# A nanobody against a fungal BAG domain-containing protein

An arginine sat in a loop of the target, just past a proline and a phenylalanine, with an aspartate a few residues away on either side. That mix of charges and greasy rings marked the site, on a BAG domain-containing protein from the Magnaporthaceae. The binder was a nanobody of 126 residues.

The target sequence, possibly one domain of the protein: MAQQLDDIRGMLRAMQQDMLEFRGRLERIETRVIASDSNAIARVLNSILTRPDDTLHPLRALATNENIPDFPRTREDIDSMNADTLETMLRALDQPLGGELLEKRRRLKHAIGIVLESL

The starting nanobody: EVQLVESGGGLVQAGDSLRLSCTASGRTSRIKTMAWFRQAPGKEREFVSVIRLSDGSTDYADSVRGRFSISADSAKNTVYLQMNSLKPEDTAVYYCAVSFMSFAGLRPTPGVMDHWGQGTQVTVSS

This is the structural model for those sequences.
């Protein structure tokens, strides 16, 4: 009798821990979805910019839905960005981190909606 | 390449004012942002103030807003920090720094600054 009751209580505590973990995972998914939607809009707005000194529409970090520190103000600022800042930016946008500095800059420009080829 | 020379530090009493200067020399044409940071003993270097040279936009740490004012004289490649109503907690080494980036949010981290000055000591007593 006492052992069966303890077994049931143990199962209920395990189920409660699983529900808390599941809720936490849902909250992280919701955060990413909100950030991704905001970032999609920002990319579209950035894709119509034509001048190097046009002001960028900032993207948000996918993991947190927060502003990304040191986000460049203009297209041309990306070309002055050091490797560590580039890597932080690519990580915040869930982009690959490999490659040379020029490849990383190109990848970031694409990720934020900048059109690299002009007609 | 770029060299930064700070001046204007010193020992003052609480409530006094000081004006810091930082003059940039060398290849200064790429400088887009000038900033002040400070470091108190045993603490990490912290942001104080920034000016974006292209449009004159400024920002300040909350602890100094309303008391400190940043300005620039582009003809002299000089940035100033006017520090009014000084408090003992303002005691620190103040560093001038520059970046070749302009930033969307006007609060750059130390890691994006391209050149640093040697620092000037500000000590606020009592």
């Amino acid at each position: 009798m006492a052992q069966q009751l303890d077994d049931i209580r143990g199962m209920l505590r395990a189920m409660q821990q699983d529900m808390l973990e599941f809720r936490g995972r849902l909250e992280r998914i919701e955060t990413r979805v909100i950030a991704s939607d905001s970032n999609a809009i920002a990319r579209v707005l950035n894709s119509i910019l034509t001048r190097p000194d046009d002001t960028l529409h900032p993207l948000r970090a996918l993991a947190t839905n927060e502003n990304i520190p040191d986000f460049p103000r203009t297209r041309e600022d990306i070309d002055s960005m050091n490797a560590d800042t580039l890597e932080t930016m690519l990580r915040a946008l869930d982009q690959p981190l490999g490659g040379e500095l020029l490849e990383k800059r190109r990848r970031l420009k694409h990720a934020i909606g900048i059109v690299l080829e002009s007609l | 390449e770029v060299q930064l020379v700070e001046s204007g530090g010193g020992l003052v009493q609480a409530g006094d004012s000081l004006r810091l200067s930082c003059t940039a020399s060398g290849r200064t044409s790429r400088i887009k942002t000038m900033a002040w940071f400070r470091q108190a003993p045993g603490k990490e270097r912290e942001f104080v103030s920034v000016i974006r040279l292209s449009d004159g936009s400024t920002d300040y740490a909350d602890s100094v807003r309303g008391r400190f004012s940043i300005s620039a004289d582009s003809a002299k490649n000089t940035v100033y920090l006017q520090m009014n109503s000084l408090k003992p907690e303002d005691t620190a080494v103040y560093y001038c720094a520059v970046s070749f980036m302009s930033f969307a949010g006007l609060r750059p981290t130390p890691g994006v600054m391209d050149h640093w000055g040697q620092g000037t000591q500000v000590t606020v007593s009592s």

Every structure and outcome here was predicted by computation, with no measured affinity behind it. Residues are numbered sequentially along each chain, not by an antibody scheme.

The arginine was the target's R73. In the starting model, the nanobody's CDR3 lay along the target loop from D70 to R73 and reached D77, S80, M81, N82 and T85. From CDR2, D55 formed a salt bridge with R73, and from CDR1, K32 paired with the target's E76 and D77. Each candidate was made from the best design so far and compared with it.

## Around the target's R73 and D77

The first candidate, R30->Y/F100->M/S102->D/V112->T, was less likely to bind, by the model. It could not be placed on the target with confidence. The binder's R30 had made no steady contact and F100 had only grazed D77 and S80, while V112 had rested against D70 and T85. S102 had been busier, lying against R73, pairing backbones with it, and hydrogen bonding to D77 through both backbone and side chain. An aspartate there could plausibly repel D77, though the changes came together and none could be blamed alone.

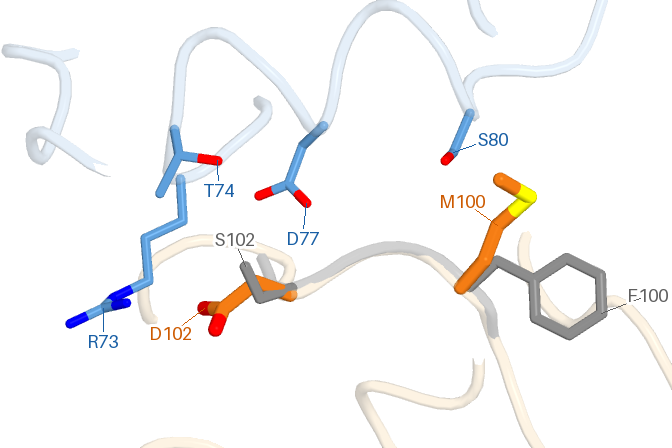
S102->D and F100->M are laid onto the earlier pose near the target's R73, T74, D77 and S80, with old side chains in gray, new ones in orange and target residues in blue. Only one of the repeated predictions is pictured each time, with dashes for its possible hydrogen bonds; a bond that most other predictions lack is treated as absent in the text.

S54->N, in CDR2, was expected to hurt. The serine had only brushed the target's R73, yet with the larger asparagine no reliable pose emerged. So light a contact did not explain the loss.

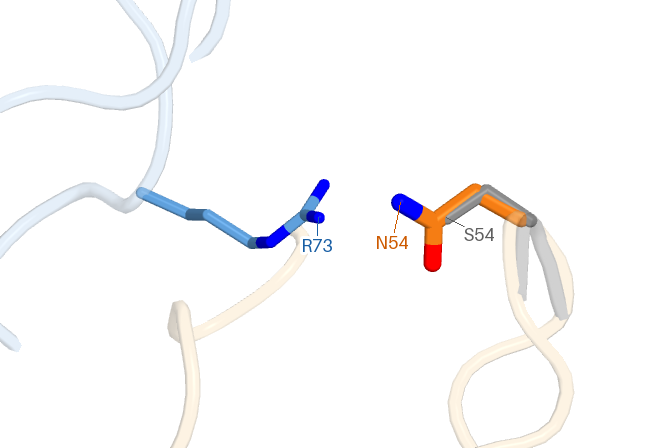
S54->N is overlaid on the earlier pose beside the target's R73.

The calculation disfavored R30->K/R52->Y/D55->W/S102->Q. The binder's R52 had lain against the target's R73 despite their like charges, and tyrosine removed that positive charge. But tryptophan took away the acid that D55 had offered R73, and glutamine replaced the short serine bonded to D77 with a much longer side chain. Either might have contributed to the uncertain placement that followed.

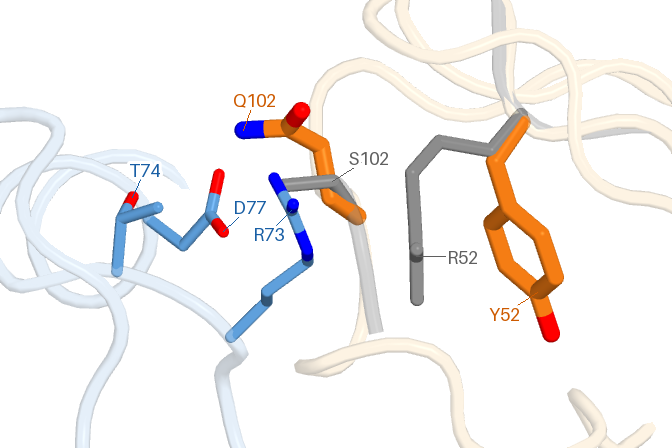
S102->Q and R52->Y are set on the earlier pose with the target's R73, T74 and D77.

S102->V on its own brought a predicted loss. Valine can still make backbone hydrogen bonds, but it has no hydroxyl to offer the target's D77, and the model no longer settled on a pose. Either the missing hydroxyl or the added branch could have been responsible.

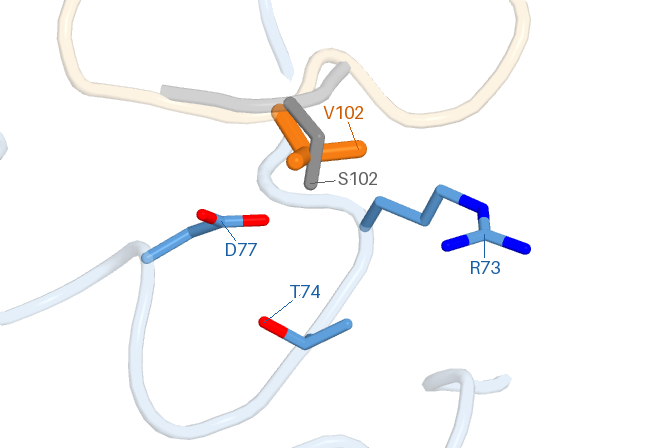
S102->V is superimposed on the earlier pose near the target's R73, T74 and D77.

## Along the target's loops, by D70 and N82

With G111->N, further along CDR3, the modelled interaction got weaker. The glycine had hydrogen bonded through its backbone to the target's N82. Asparagine could in principle do the same, so the old contact did not reveal why this candidate lacked a dependable pose.

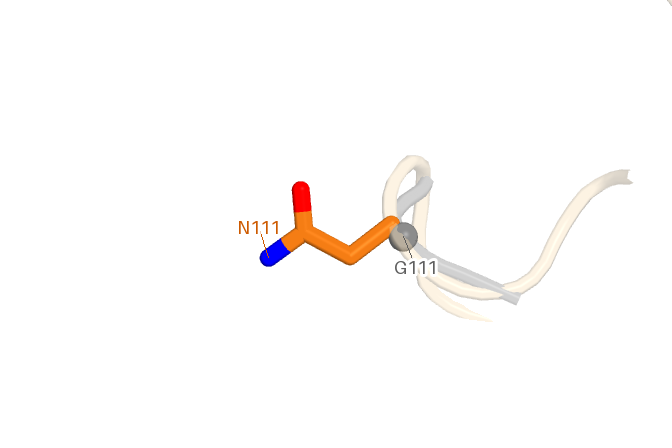
G111->N is laid onto the earlier pose, with no target residue near enough to draw.

S102->Q/F103->Y/A104->G/V112->A was expected to hurt, and its position on the target was left in doubt. Besides removing the serine hydroxyl at D77, it altered the phenylalanine resting on the target's D70 and trimmed V112, which had touched D70 and T85. A104 had lain against the target's F71 and paired with its backbone, and glycine there would offer less surface and more flexibility. The separate effects could not be untangled.

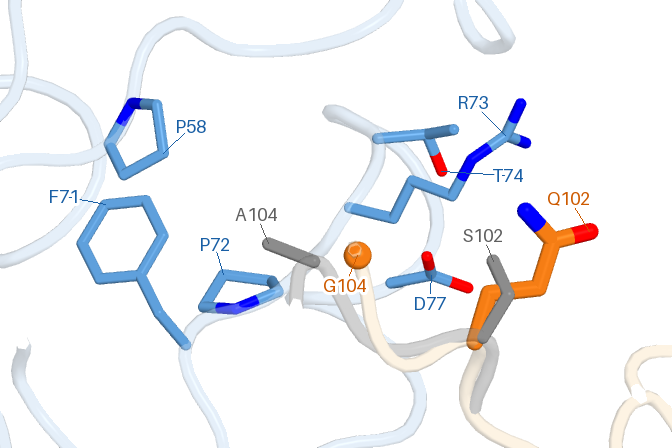
S102->Q and A104->G are overlaid on the earlier pose among the target's P58, F71, P72, R73, T74 and D77.

P108->Y made the nanobody less likely to bind, by the model. The proline had sat at the fringe of the interface, just reaching the target's D70. With tyrosine there was no convincing pose, perhaps because a large aromatic ring was hard to accommodate. The starting design was still the best design so far.

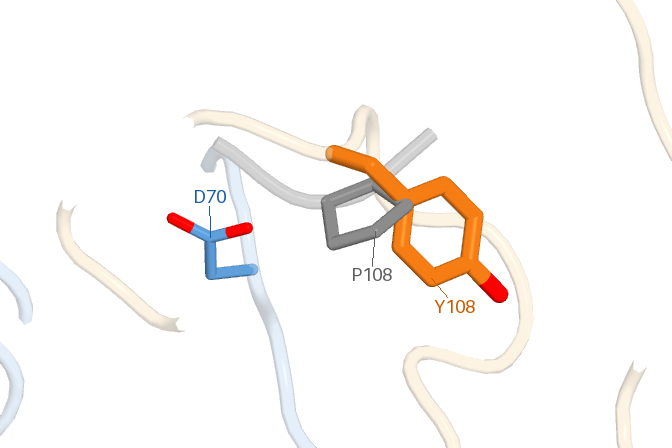
P108->Y is set on the earlier pose next to the target's D70.

P108->L was favored by the calculation and became the best design so far. Leucine skimmed the target's D70 just as proline had, so the contacts offered no explanation. The position evidently did not require proline, although it had not accepted tyrosine.

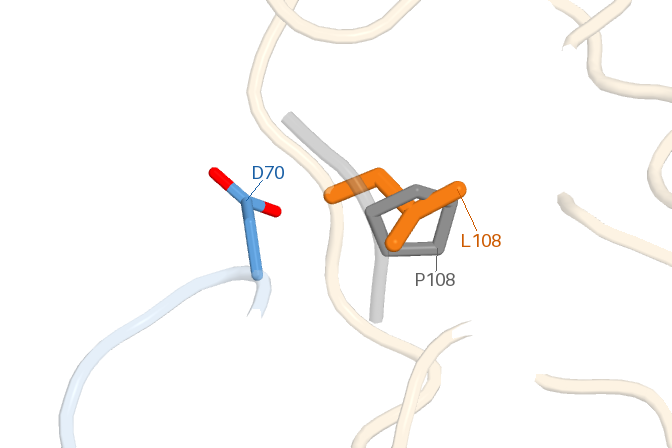
P108->L is shown beside the target's D70.

## CDR2 and the stretch of CDR3 facing F71 to D77

For S54->P/F100->M/M101->L/S102->D, made with L108 in place, the predicted loss was large. The binder's S54 and F100 had been marginal contacts, but M101 had nestled against the target's P72, D77 and M81, and branched leucine may not follow the path of a flexible methionine. Aspartate at 102 again put an acid where a hydroxyl had bonded to D77. No trustworthy pose remained to tell these possibilities apart.

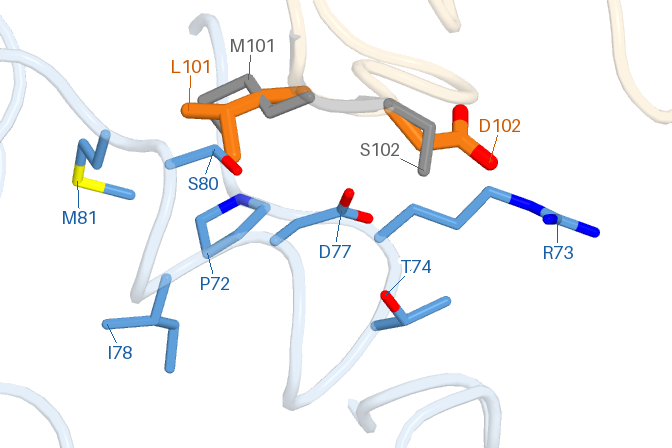
M101->L and S102->D are superimposed on the earlier pose, with target residues including P72, R73, D77 and M81.

With R52->I/S102->T/A104->V/G105->Q, the modelled interaction got stronger, and this candidate became the best design so far. Isoleucine at 52 only grazed the target's R73, and the close approach of like charges was gone. Threonine at 102 kept everything serine had done with R73 and D77. Valine at 104 kept the backbone pairing with F71, while its side chain now leaned on the target's P58 instead. Glutamine at 105 reached the target's N67, where glycine had made no lasting contact.

Elsewhere, the binder's K32 lost its salt bridge to E76, and V112 lost contact with T85. Less repulsion and a wider footprint may have outweighed those losses, but no single change could take the credit.

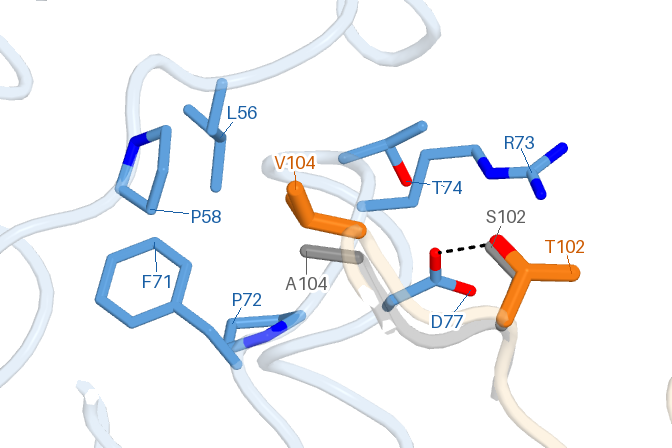
S102->T and A104->V are shown with the target's L56, P58, F71, P72, R73, T74 and D77.

T102->V was strongly disfavored by the calculation. Threonine and valine have nearly the same shape, with a methyl in place of the hydroxyl, yet the pose became unreliable. Since the branched threonine had fitted, branching was an unlikely cause. Both valine substitutions at this position pointed instead to the hydroxyl's bond with the target's D77.

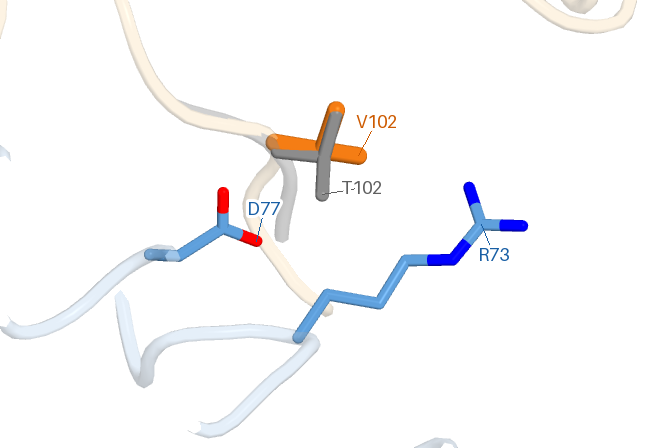
T102->V is shown with the target's R73 and D77.

F103->I was expected to hurt badly. The phenylalanine had rested on the target's D70, and in this design its backbone also hydrogen bonded to R73. Isoleucine is hydrophobic too, but the model could not place that candidate with any assurance. The flat ring may have supplied a fit, or a support for the loop, that a branched chain could not.

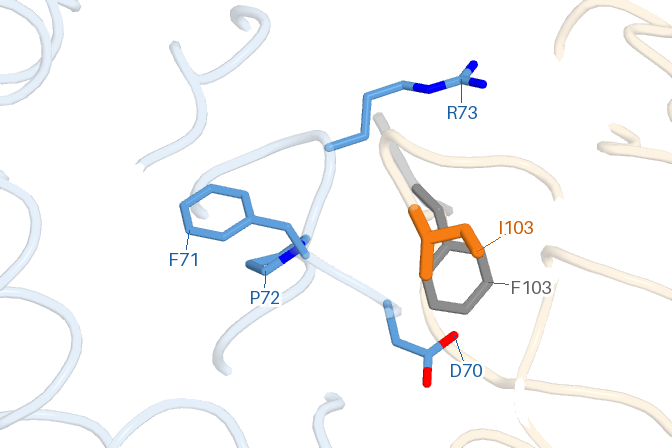
F103->I is shown against the target's D70, F71, P72 and R73.

## The flanks of CDR3

L108->P gave a predicted gain and was carried forward in the best design so far. Either residue only skimmed the target's D70, but the binder's V112 regained its contact with T85. This reversed a change that had itself been favored earlier. The preference at 108 therefore seemed to depend on the rest of the nanobody, perhaps through the shape of CDR3.

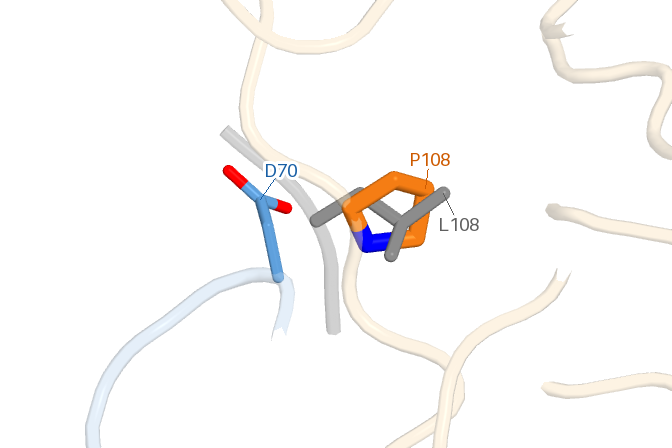
L108->P is shown next to the target's D70.

F100->T left the nanobody far less likely to bind, by the model, and without a well-defined pose. The phenylalanine had made only glancing contact with the target's D77 and S80, too little to account for such a drop. Its ring may have helped hold CDR3 in shape, though the contacts could not show that.

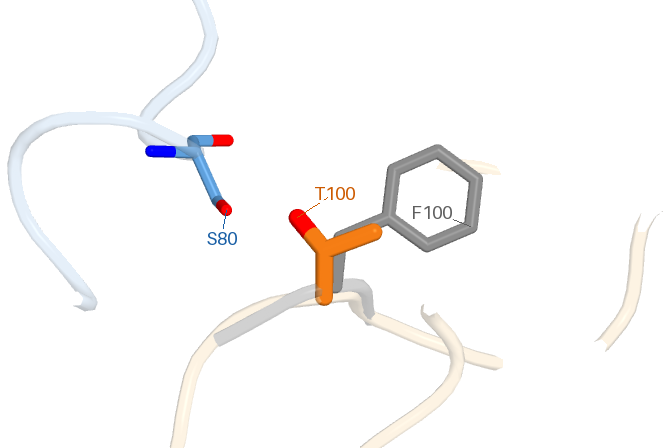
F100->T is laid onto the earlier pose near the target's S80.

Under T109->F, the modelled interaction got much weaker. Threonine had lain against the target's D70 and hydrogen bonded to it through both backbone and side chain. Phenylalanine kept only the backbone bond and laid its ring on the target's P69. The binder's K32 also recovered its salt bridge with E76, and V104 touched F71. These additions apparently could not replace a small hydroxyl side chain fitted to an aspartate.

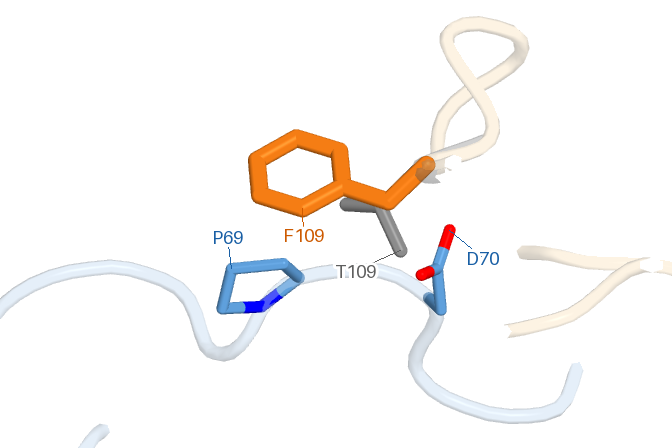
T109->F is shown with the target's P69 and D70.

G111->P left the predicted binding about the same, and it was not adopted. Proline preserved the backbone hydrogen bond to the target's N82. Glycine's flexibility thus appeared dispensable here, and the earlier result with asparagine could not be put down simply to having a side chain.

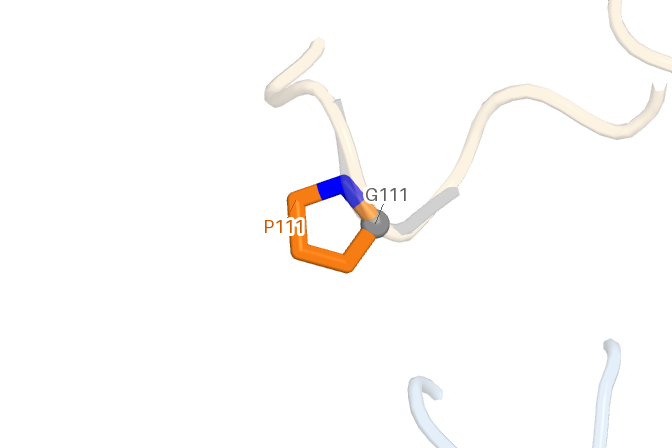
G111->P is shown with no target residue close enough to appear.

## The whole interface

The best design overall carried R52->I/S102->T/A104->V/G105->Q, with position 108 back at its original proline. The calculation favored it over the start by a wide margin, and its interface was predicted with confidence.

Its sequence: EVQLVESGGGLVQAGDSLRLSCTASGRTSRIKTMAWFRQAPGKEREFVSVIILSDGSTDYADSVRGRFSISADSAKNTVYLQMNSLKPEDTAVYYCAVSFMTFVQLRPTPGVMDHWGQGTQVTVSS

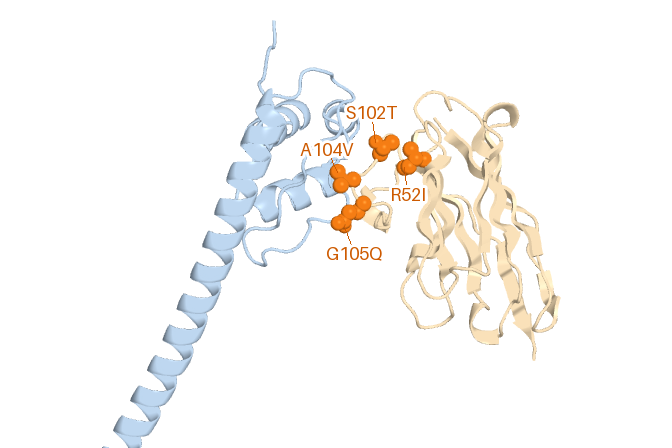
The final complex is shown with the target in pale blue, the binder in pale orange and the side chains that differ from the start as orange spheres.

For this target, the predictions favored a CDR3 that paired backbones with F71 and R73 and offered a small hydroxyl side chain to each flanking aspartate. That meant threonine or serine at binder position 102 for the target's D77, and threonine at 109 for D70. They also favored keeping phenylalanine at 103, against D70, and at 100, despite its light contact.

Around that core, the favored model had the binder's M101 against P72, D77 and M81, V112 against D70 and T85, and glycine or proline at 111 bonding to N82. The binder's D55 paired with R73, and K32 with D77. An uncharged residue at 52, valine at 104 for P58 and glutamine at 105 for N67 were favored as part of a group, while proline or leucine at 108 depended on context.

The predictions argued against trading the hydroxyl at 102 or 109 for a hydrophobic side chain, and against replacing the rings at 100 and 103 with smaller branched ones. They also disfavored tyrosine at 108 and asparagine at 54 or 111. Aspartate and glutamine at 102 appeared only in disfavored combinations, which made them suspect without settling the matter.